Target, a metalloregulator ArsR/SmtB family transcription factor: MDADSRCGRHVESPYVELAVEVFSMLADATRVRIVLALADGELAVNDLAERVGKSPAAVSQHLAKLRLARVVSTRQEGTRVFYRLMNEHARQLVADAIFQAEHQLGGTPAHHHGEASDADRTA

Starting nanobody, numbered sequentially along the chain: QVQLVESGGGLVQAGGSLRLSCAASGSISGAFKMGWYRQAPGKQRELVAAIYLGGSTLYADSVKGRFTLSRDNAKNTVYLQMNSLKPEDTAVYYCNVLIYKDYWGQGTQVTVSS

Backbone model:
């Protein structure tokens, strides 16, 4: 590696591609909602599906992706599988993203959110 | 699952102060956001002040320097100290906590008379 041309002139870190993978995993509304739902502890797929407003099958597919990316882990109790966040980092990334989004809007709530029921938000 | 109870609103003269409180009935230690919004008649609900997981805070430009958000973790309570109140601060103030969804209190009326 040419140290002068690579080390001195551009952004470089051995973790850039890994960071992109983490952001890519969180670049989906359903997966962000899953991270929000797991902030209080572990949940089974059916409970997650109810909270995020999606079918259990759709949530299972998202959970498989999150598990492969090590964002969530599992615990088995009998025939039931419970999901939990692997650590605090996904929670903090989502919180920072929400802060940034609200900061960009100047503190104005996202259009219609304060006036709609939770059922209206599932679409 | 989580109930939010606001208190501290009322009628106050311009230049006066009020302290709003929001007590949560359940754990909010994992909340992504907690704070206050307000809605004046005929207007859209707007953020007044919020604190986010990790400590970042956001204040509406119209209240900076006059309003202070604080929290008491032991009591699961969020406070809004409102100083130098103006008639344009007249609104219903809503406590908001984001856990997996947004929870809202029923609102408390603040009326600032000239």
């Amino acid at each position: 590696m040419d140290a002068d041309s690579r080390c001195g002139r551009h952004v470089e870190s051995p973790y850039v591609e890994l960071a992109v993978e983490v952001f890519s995993m969180l670049a989906d509304a359903t997966r962000v909602r899953i991270v929000l739902a797991l902030a209080d502890g572990e949940l089974a797929v059916n409970d997650l599906a109810e909270r995020v407003g999606k079918s259990p099958a759709a949530v299972s597919q998202h959970l498989a992706k999150l598990r492969l990316a090590r964002v969530v882990s599992t615990r088995q109790e009998g025939t039931r599988v419970f999901y939990r966040l692997m650590n605090e980092h996904a929670r903090q990334l989502v919180a920072d993203a929400i802060f940034q989004a609200e900061h960009q809007l100047g503190g104005t709530p996202a259009h219609h959110h304060g006036e709609a029921s939770d059922a209206d938000r599932t679409a | 699952q989580v109930q939010l109870v606001e208190s501290g609103g009322g009628l106050v003269q311009a230049g006066g102060s009020l302290r709003l409180s929001c007590a949560a009935s359940g754990s909010i230690s994992g909340a992504f956001k907690m704070g206050w919004y307000r809605q004046a008649p005929g207007k859209q609900r707007e953020l007044v002040a919020a604190i986010y997981l990790g400590g970042s805070t956001l204040y509406a430009d119209s209240v900076k320097g006059r309003f202070t958000l604080s929290r008491d973790n032991a009591k699961n309570t969020v406070y809004l100290q409102m100083n130098s109140l103006k008639p344009e601060d007249t609104a219903v103030y809503y406590c908001n906590v984001l856990i997996y969804k947004d929870y809202w209190g029923q609102g408390t009326q603040v009326t600032v008379s000239s």

All structures and binding outcomes here were predicted, with no affinity measurements behind them.

## Variant 1

The first variant swapped L to I at position 53 and G to H at position 54, in the binder's CDR2. It was a poorer predicted binder, so the starting design remained the current lead. L53 had rested against target R91 and A95, with a backbone hydrogen bond to Q92, which binder G54 grazed. The variant could not be placed reliably, and neither swap could be singled out.

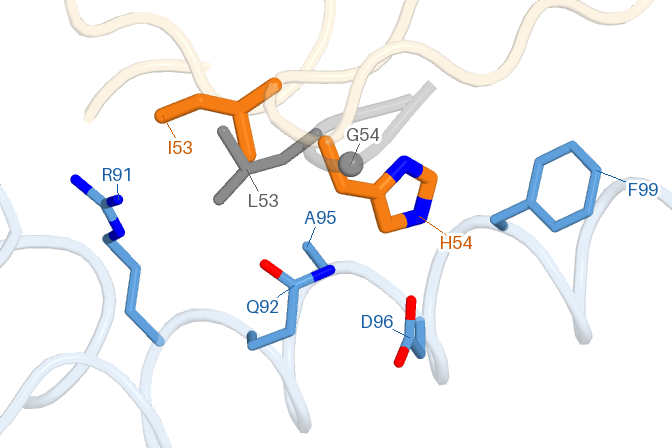
L to I at position 53 and G to H at position 54, with old side chains gray, new ones orange, and target R91, Q92 and A95 blue. Only one of the repeated predictions is pictured each time, with dashes for its possible hydrogen bonds; the description keeps to bonds found in a majority of the models.

## Variant 2

Swapping L to N at position 58, in CDR2, raised computed binding, and this became the current lead. The leucine had leaned on target E102 and H103, whereas the asparagine only brushed these and F99 in a shifted pose. A polar amide may have suited the glutamate and histidine better than a hydrocarbon did.

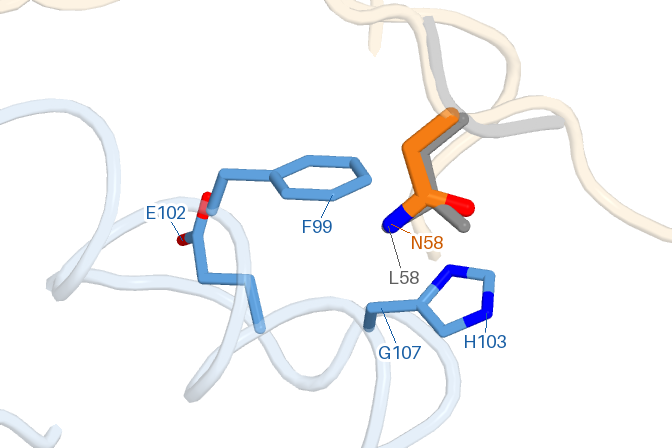
L to N at position 58, beside target F99, E102 and H103.

## Variant 3

This variant combined S to Q at position 27 (CDR1) with N to I at position 58. It was much less likely to bind, by the model. Neither residue at 27 kept contact with the target. The pose moved, and I58 pressed against target F99, E102 and H103, so closer hydrophobic contact there was no guarantee of improvement.

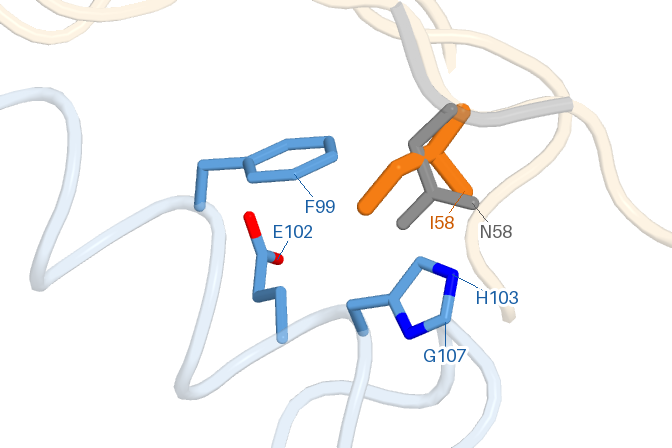
N to I at position 58, beside target F99, E102 and H103.

## Variant 4

With Y to W at position 52 (CDR2) and L to M at position 98 (CDR3), computed binding fell sharply. Y52 had lain against target I98, F99 and E102 and hydrogen-bonded to that glutamate, while binder L98 met target I98. No dependable complex emerged. Tryptophan's bulk and missing hydroxyl offered a possible cause, though the methionine could have contributed.

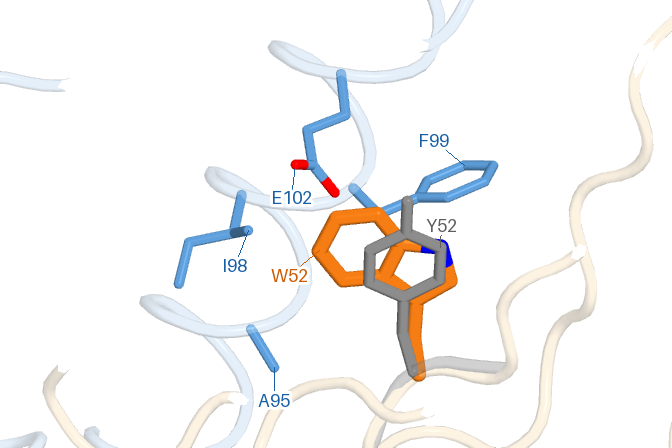
Y to W at position 52, laid onto the lead's pose near target I98, F99 and E102.

## Variant 5

S to R at position 27 and Y to V at position 52 made a far poorer predicted binder. The model found no convincing placement. Since S27 had lacked a stable target partner, suspicion fell on the valine, which could supply neither tyrosine's broad ring nor its hydrogen bond to target E102.

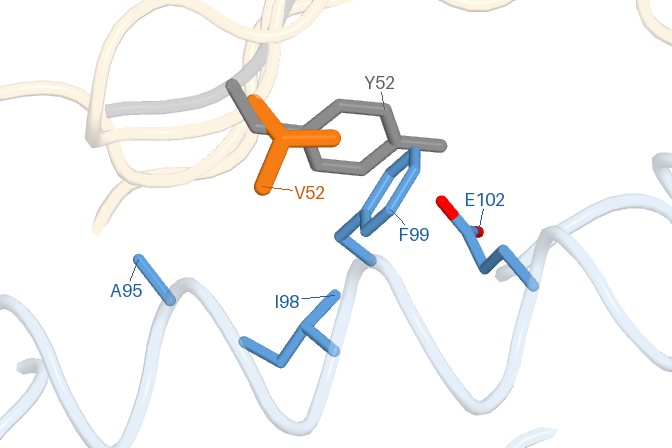
Y to V at position 52, laid onto the lead's pose near target I98, F99 and E102.

## Variant 6

Next came K to I at position 33 (CDR1) and L to V at position 98. Computed binding dropped steeply, and the binder's placement became uncertain. K33 had formed a salt bridge with target E102, which uncharged isoleucine could not make. The shorter valine may also have fallen short of target I98.

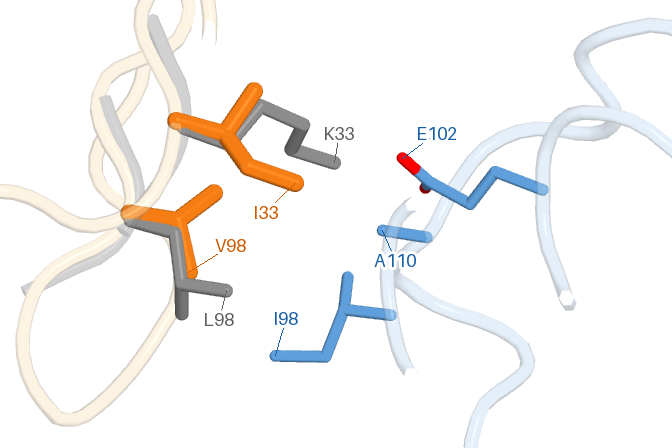
K to I at position 33 and L to V at position 98, overlaid on the lead's pose by target I98 and E102.

## Variant 7

Swapping F to R at position 32 (CDR1) and Y to F at position 100 (CDR3) left the nanobody far less likely to bind, by the model. F32 had occupied a largely hydrophobic patch of target L36, A39, R91, V94, A95 and I98, while binder Y100 lay against target A37 and R51. No trustworthy pose remained. A positive charge near R91 was plausibly unfavorable, but its effect was not separated from the hydroxyl lost at 100.

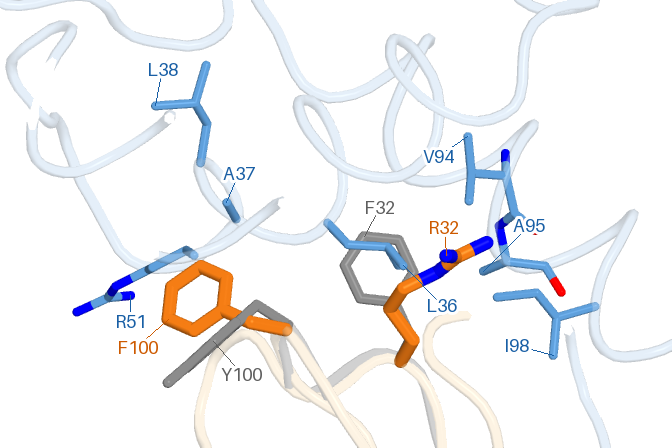
F to R at position 32 and Y to F at position 100, overlaid on the lead's pose by target L36, A37, R51 and A95.

## Variant 8

A lone swap of G to R at position 30, in CDR1, sent computed binding far down. The glycine had just skimmed target R91, and the variant had no well-defined placement. Arginine may have crowded or repelled R91, or the loop may have needed glycine's flexibility.

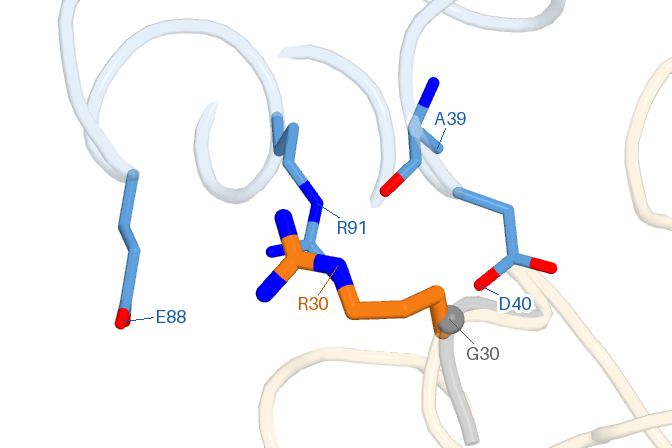
G to R at position 30, laid onto the lead's pose near target D40, E88 and R91.

## Variant 9

D to F at binder position 102, in CDR3, gave a much poorer predicted binder. The pose shifted, but neither residue held a lasting contact with the target, so the contacts did not explain the loss.

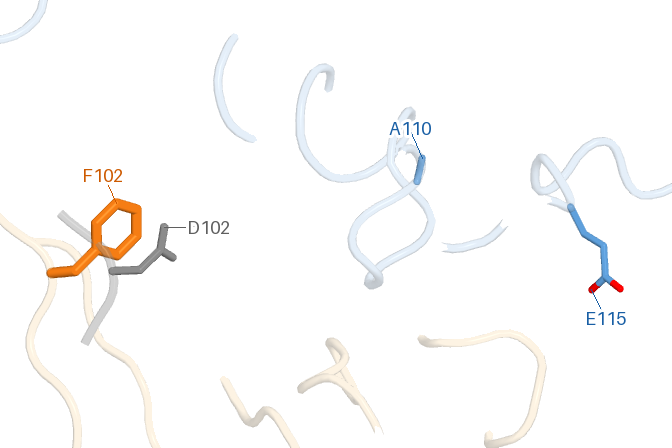
D to F at position 102, with target A110 and E115.

## Variant 10

This variant carried K to R at position 33 and I to R at position 99 (CDR3). It was more likely to bind, by the model, and both swaps joined N58 in the current lead. R33 kept the salt bridge to target E102. Where I99 had only grazed target L36, R99 formed a salt bridge with target D40, and in the shifted pose binder L53 also settled against target Q92. The new charge pair was an appealing explanation, though neither swap was tested alone.

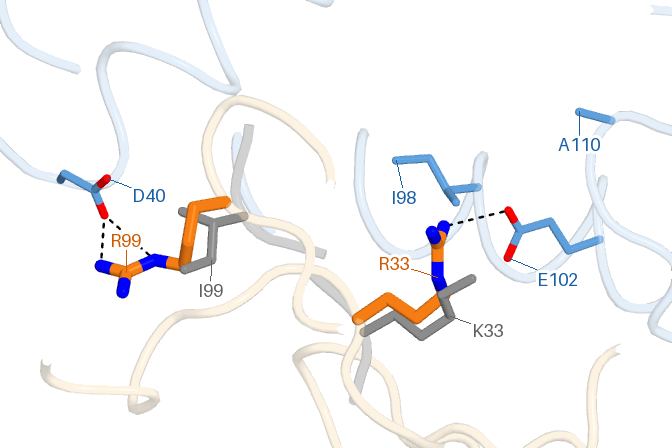
K to R at position 33 and I to R at position 99, with target D40, I98 and E102.

## Variant 11

After F to Y at position 32 and L to P at position 98, computed binding went down heavily. F32 had sat in the patch around target L36 and A95, and binder L98 had by now only lightly touched target I98. No reliable complex was predicted. Proline may have distorted the base of CDR3, adding to any cost of the tyrosine.

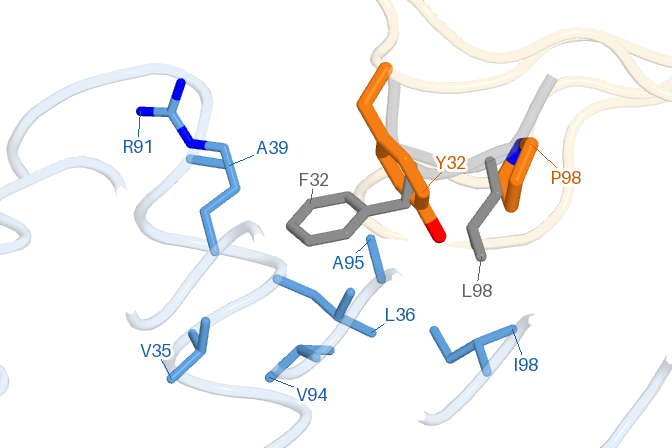
F to Y at position 32 and L to P at position 98, overlaid on the lead's pose by target L36, A95 and I98.

## Variant 12

R to Y at position 33 produced a far poorer predicted binder, with no secure placement. Tyrosine could not replace the salt bridge to target E102. With lysine and arginine accepted, and isoleucine part of an earlier loss, this single swap suggested a need for positive charge.

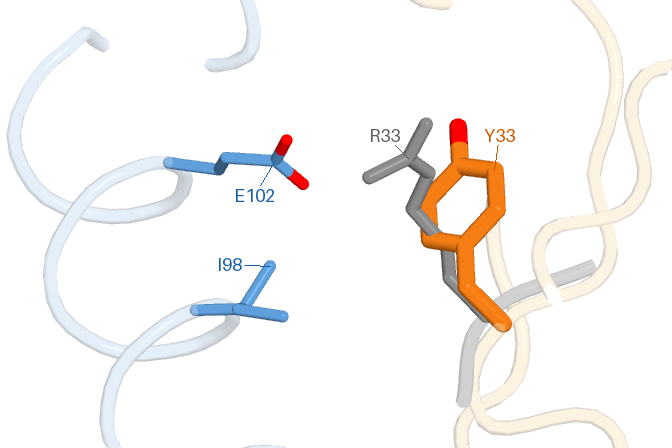
R to Y at position 33, laid onto the lead's pose near target I98 and E102.

## Variant 13

F to W at position 32 was paired with L to I at position 53. The model rated the variant much less likely to bind. In an altered pose, W32 kept phenylalanine's partners, reached target V35 and hydrogen-bonded to the L36 backbone, while binder Y52 drew against target E102. However, I53 lost the hydrogen bond to target Q92 and only skimmed R91 and A95. The larger ring or the isoleucine's branching may have displaced that part of CDR2.

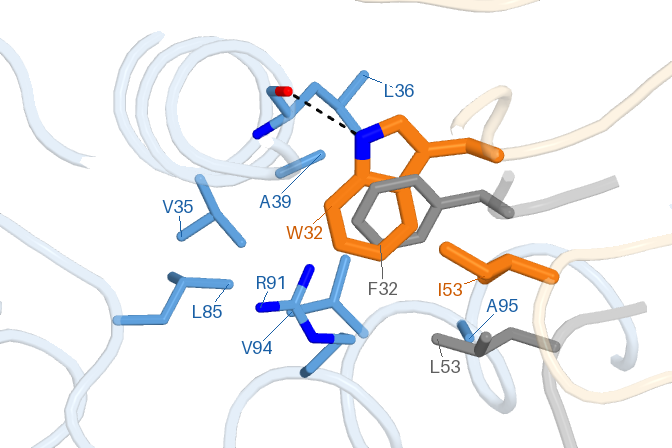
F to W at position 32 and L to I at position 53, with target V35, L36, R91 and A95.

## Variant 14

Combining L to I at position 53 with N to D at position 58 lowered computed binding greatly and left the pose unresolved. In the current lead, L53 had fitted against target R91, Q92 and A95, and binder N58 had hydrogen-bonded to target H103. Aspartate may have been repelled by target E102, although every variant containing I53 had also lost ground.

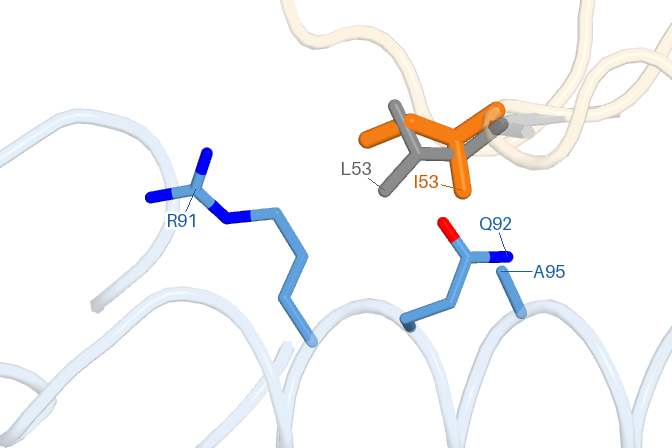
L to I at position 53, laid onto the lead's pose near target R91, Q92 and A95.

## Variant 15

The swaps were Y to H at position 52 and Y to P at position 100, and the result was a much poorer predicted binder. Its contacts could not be assigned with confidence. Histidine may have been too short to span target I98, F99 and E102, and proline offered no aromatic surface for target A37 and R51.

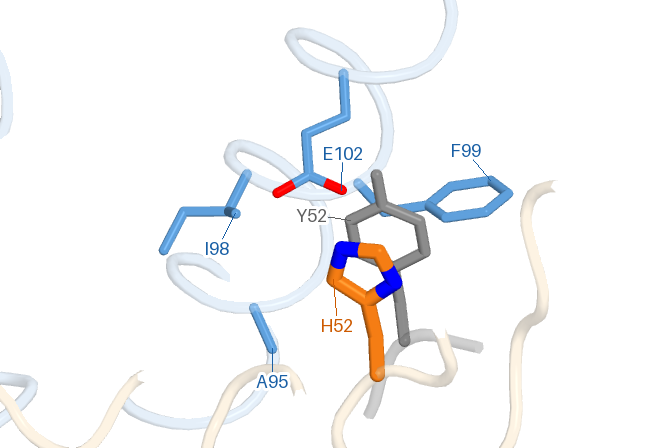
Y to H at position 52, with target I98, F99 and E102.

## Variant 16

With F to L at position 32 and Y to F at position 52, binding became far less likely, by the model. No credible pose was found. Leucine remained hydrophobic enough in principle for the patch around target L36, but F52 lacked the hydroxyl that had bonded to target E102. That loss was a plausible cause, though it was not isolated.

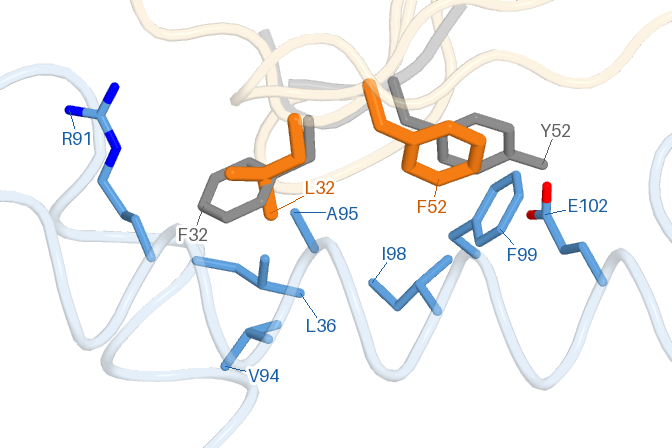
F to L at position 32 and Y to F at position 52, with target L36, A95, F99 and E102.

## Variant 17

On its own, F to Y at position 32 reduced computed binding. Y32 retained phenylalanine's contacts and added a hydrogen bond to the backbone of target V35, but the pose moved and binder L53 no longer nestled against target Q92. The new bond perhaps did not repay burying a hydroxyl and loosening CDR2.

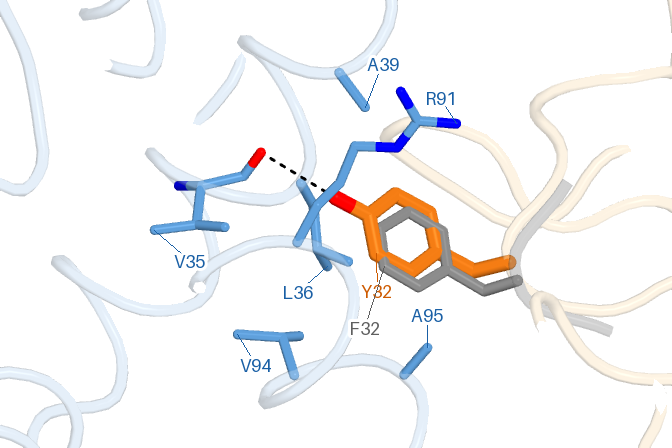
F to Y at position 32, with target V35, L36, R91 and A95.

## Variant 18

F to T at position 32, together with T to L at position 57 (CDR2), gave a better predicted binder that became the current lead. T32 rested only on target L36 and A95, and binder L57 brushed target F99 as threonine had. The pose shifted, letting binder N58 lie against target F99 and hydrogen-bond to the E102 backbone. A compact residue at 32 may have let CDR2 settle closer, but either swap could have been responsible.

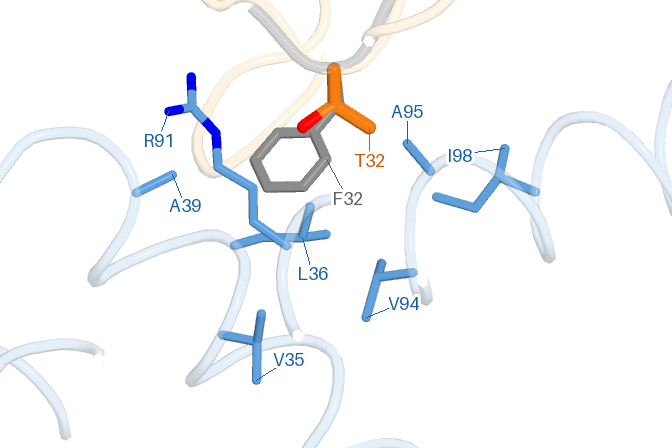
F to T at position 32, with target L36, R91 and A95.

## The resulting design

Variant 18 was the best overall and a far better predicted binder than the start, with a confidently modelled interface. It carried F to T at position 32, K to R at position 33, T to L at position 57, L to N at position 58 and I to R at position 99.

Final sequence: QVQLVESGGGLVQAGGSLRLSCAASGSISGATRMGWYRQAPGKQRELVAAIYLGGSLNYADSVKGRFTLSRDNAKNTVYLQMNSLKPEDTAVYYCNVLRYKDYWGQGTQVTVSS

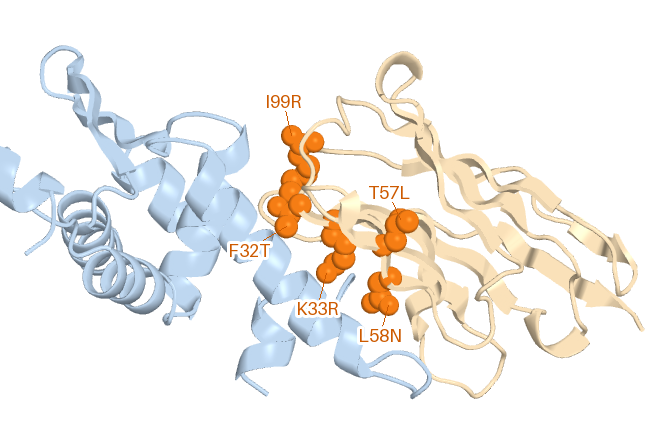
The whole final complex, with the target pale blue, the binder pale orange and side chains that differ from the start as orange spheres.

## What the predictions favored

The predictions favored a binder that covered the target's hydrophobic helical surface and paired with the acids around it. Target E102 was best served by a positive residue at binder position 33 and tyrosine at 52, whose ring also covered target I98 and F99. Binder R99 paired with target D40, and a neutral, polar asparagine at 58 suited the edge by target H103. Leucine at 53 fitted target R91, Q92 and A95, and tyrosine at 100 met target A37 and R51. Positions 52, 53, 99 and 100 were only changed in pairs, so those preferences were less certain.

At binder position 32, phenylalanine or threonine (alongside L57) was favored over larger rings, despite the hydrogen bonds those rings added. The predictions argued against removing the charge at 33, replacing Y52 or L53, returning a hydrophobic residue to 58, and placing arginine at 30 or phenylalanine at binder position 102.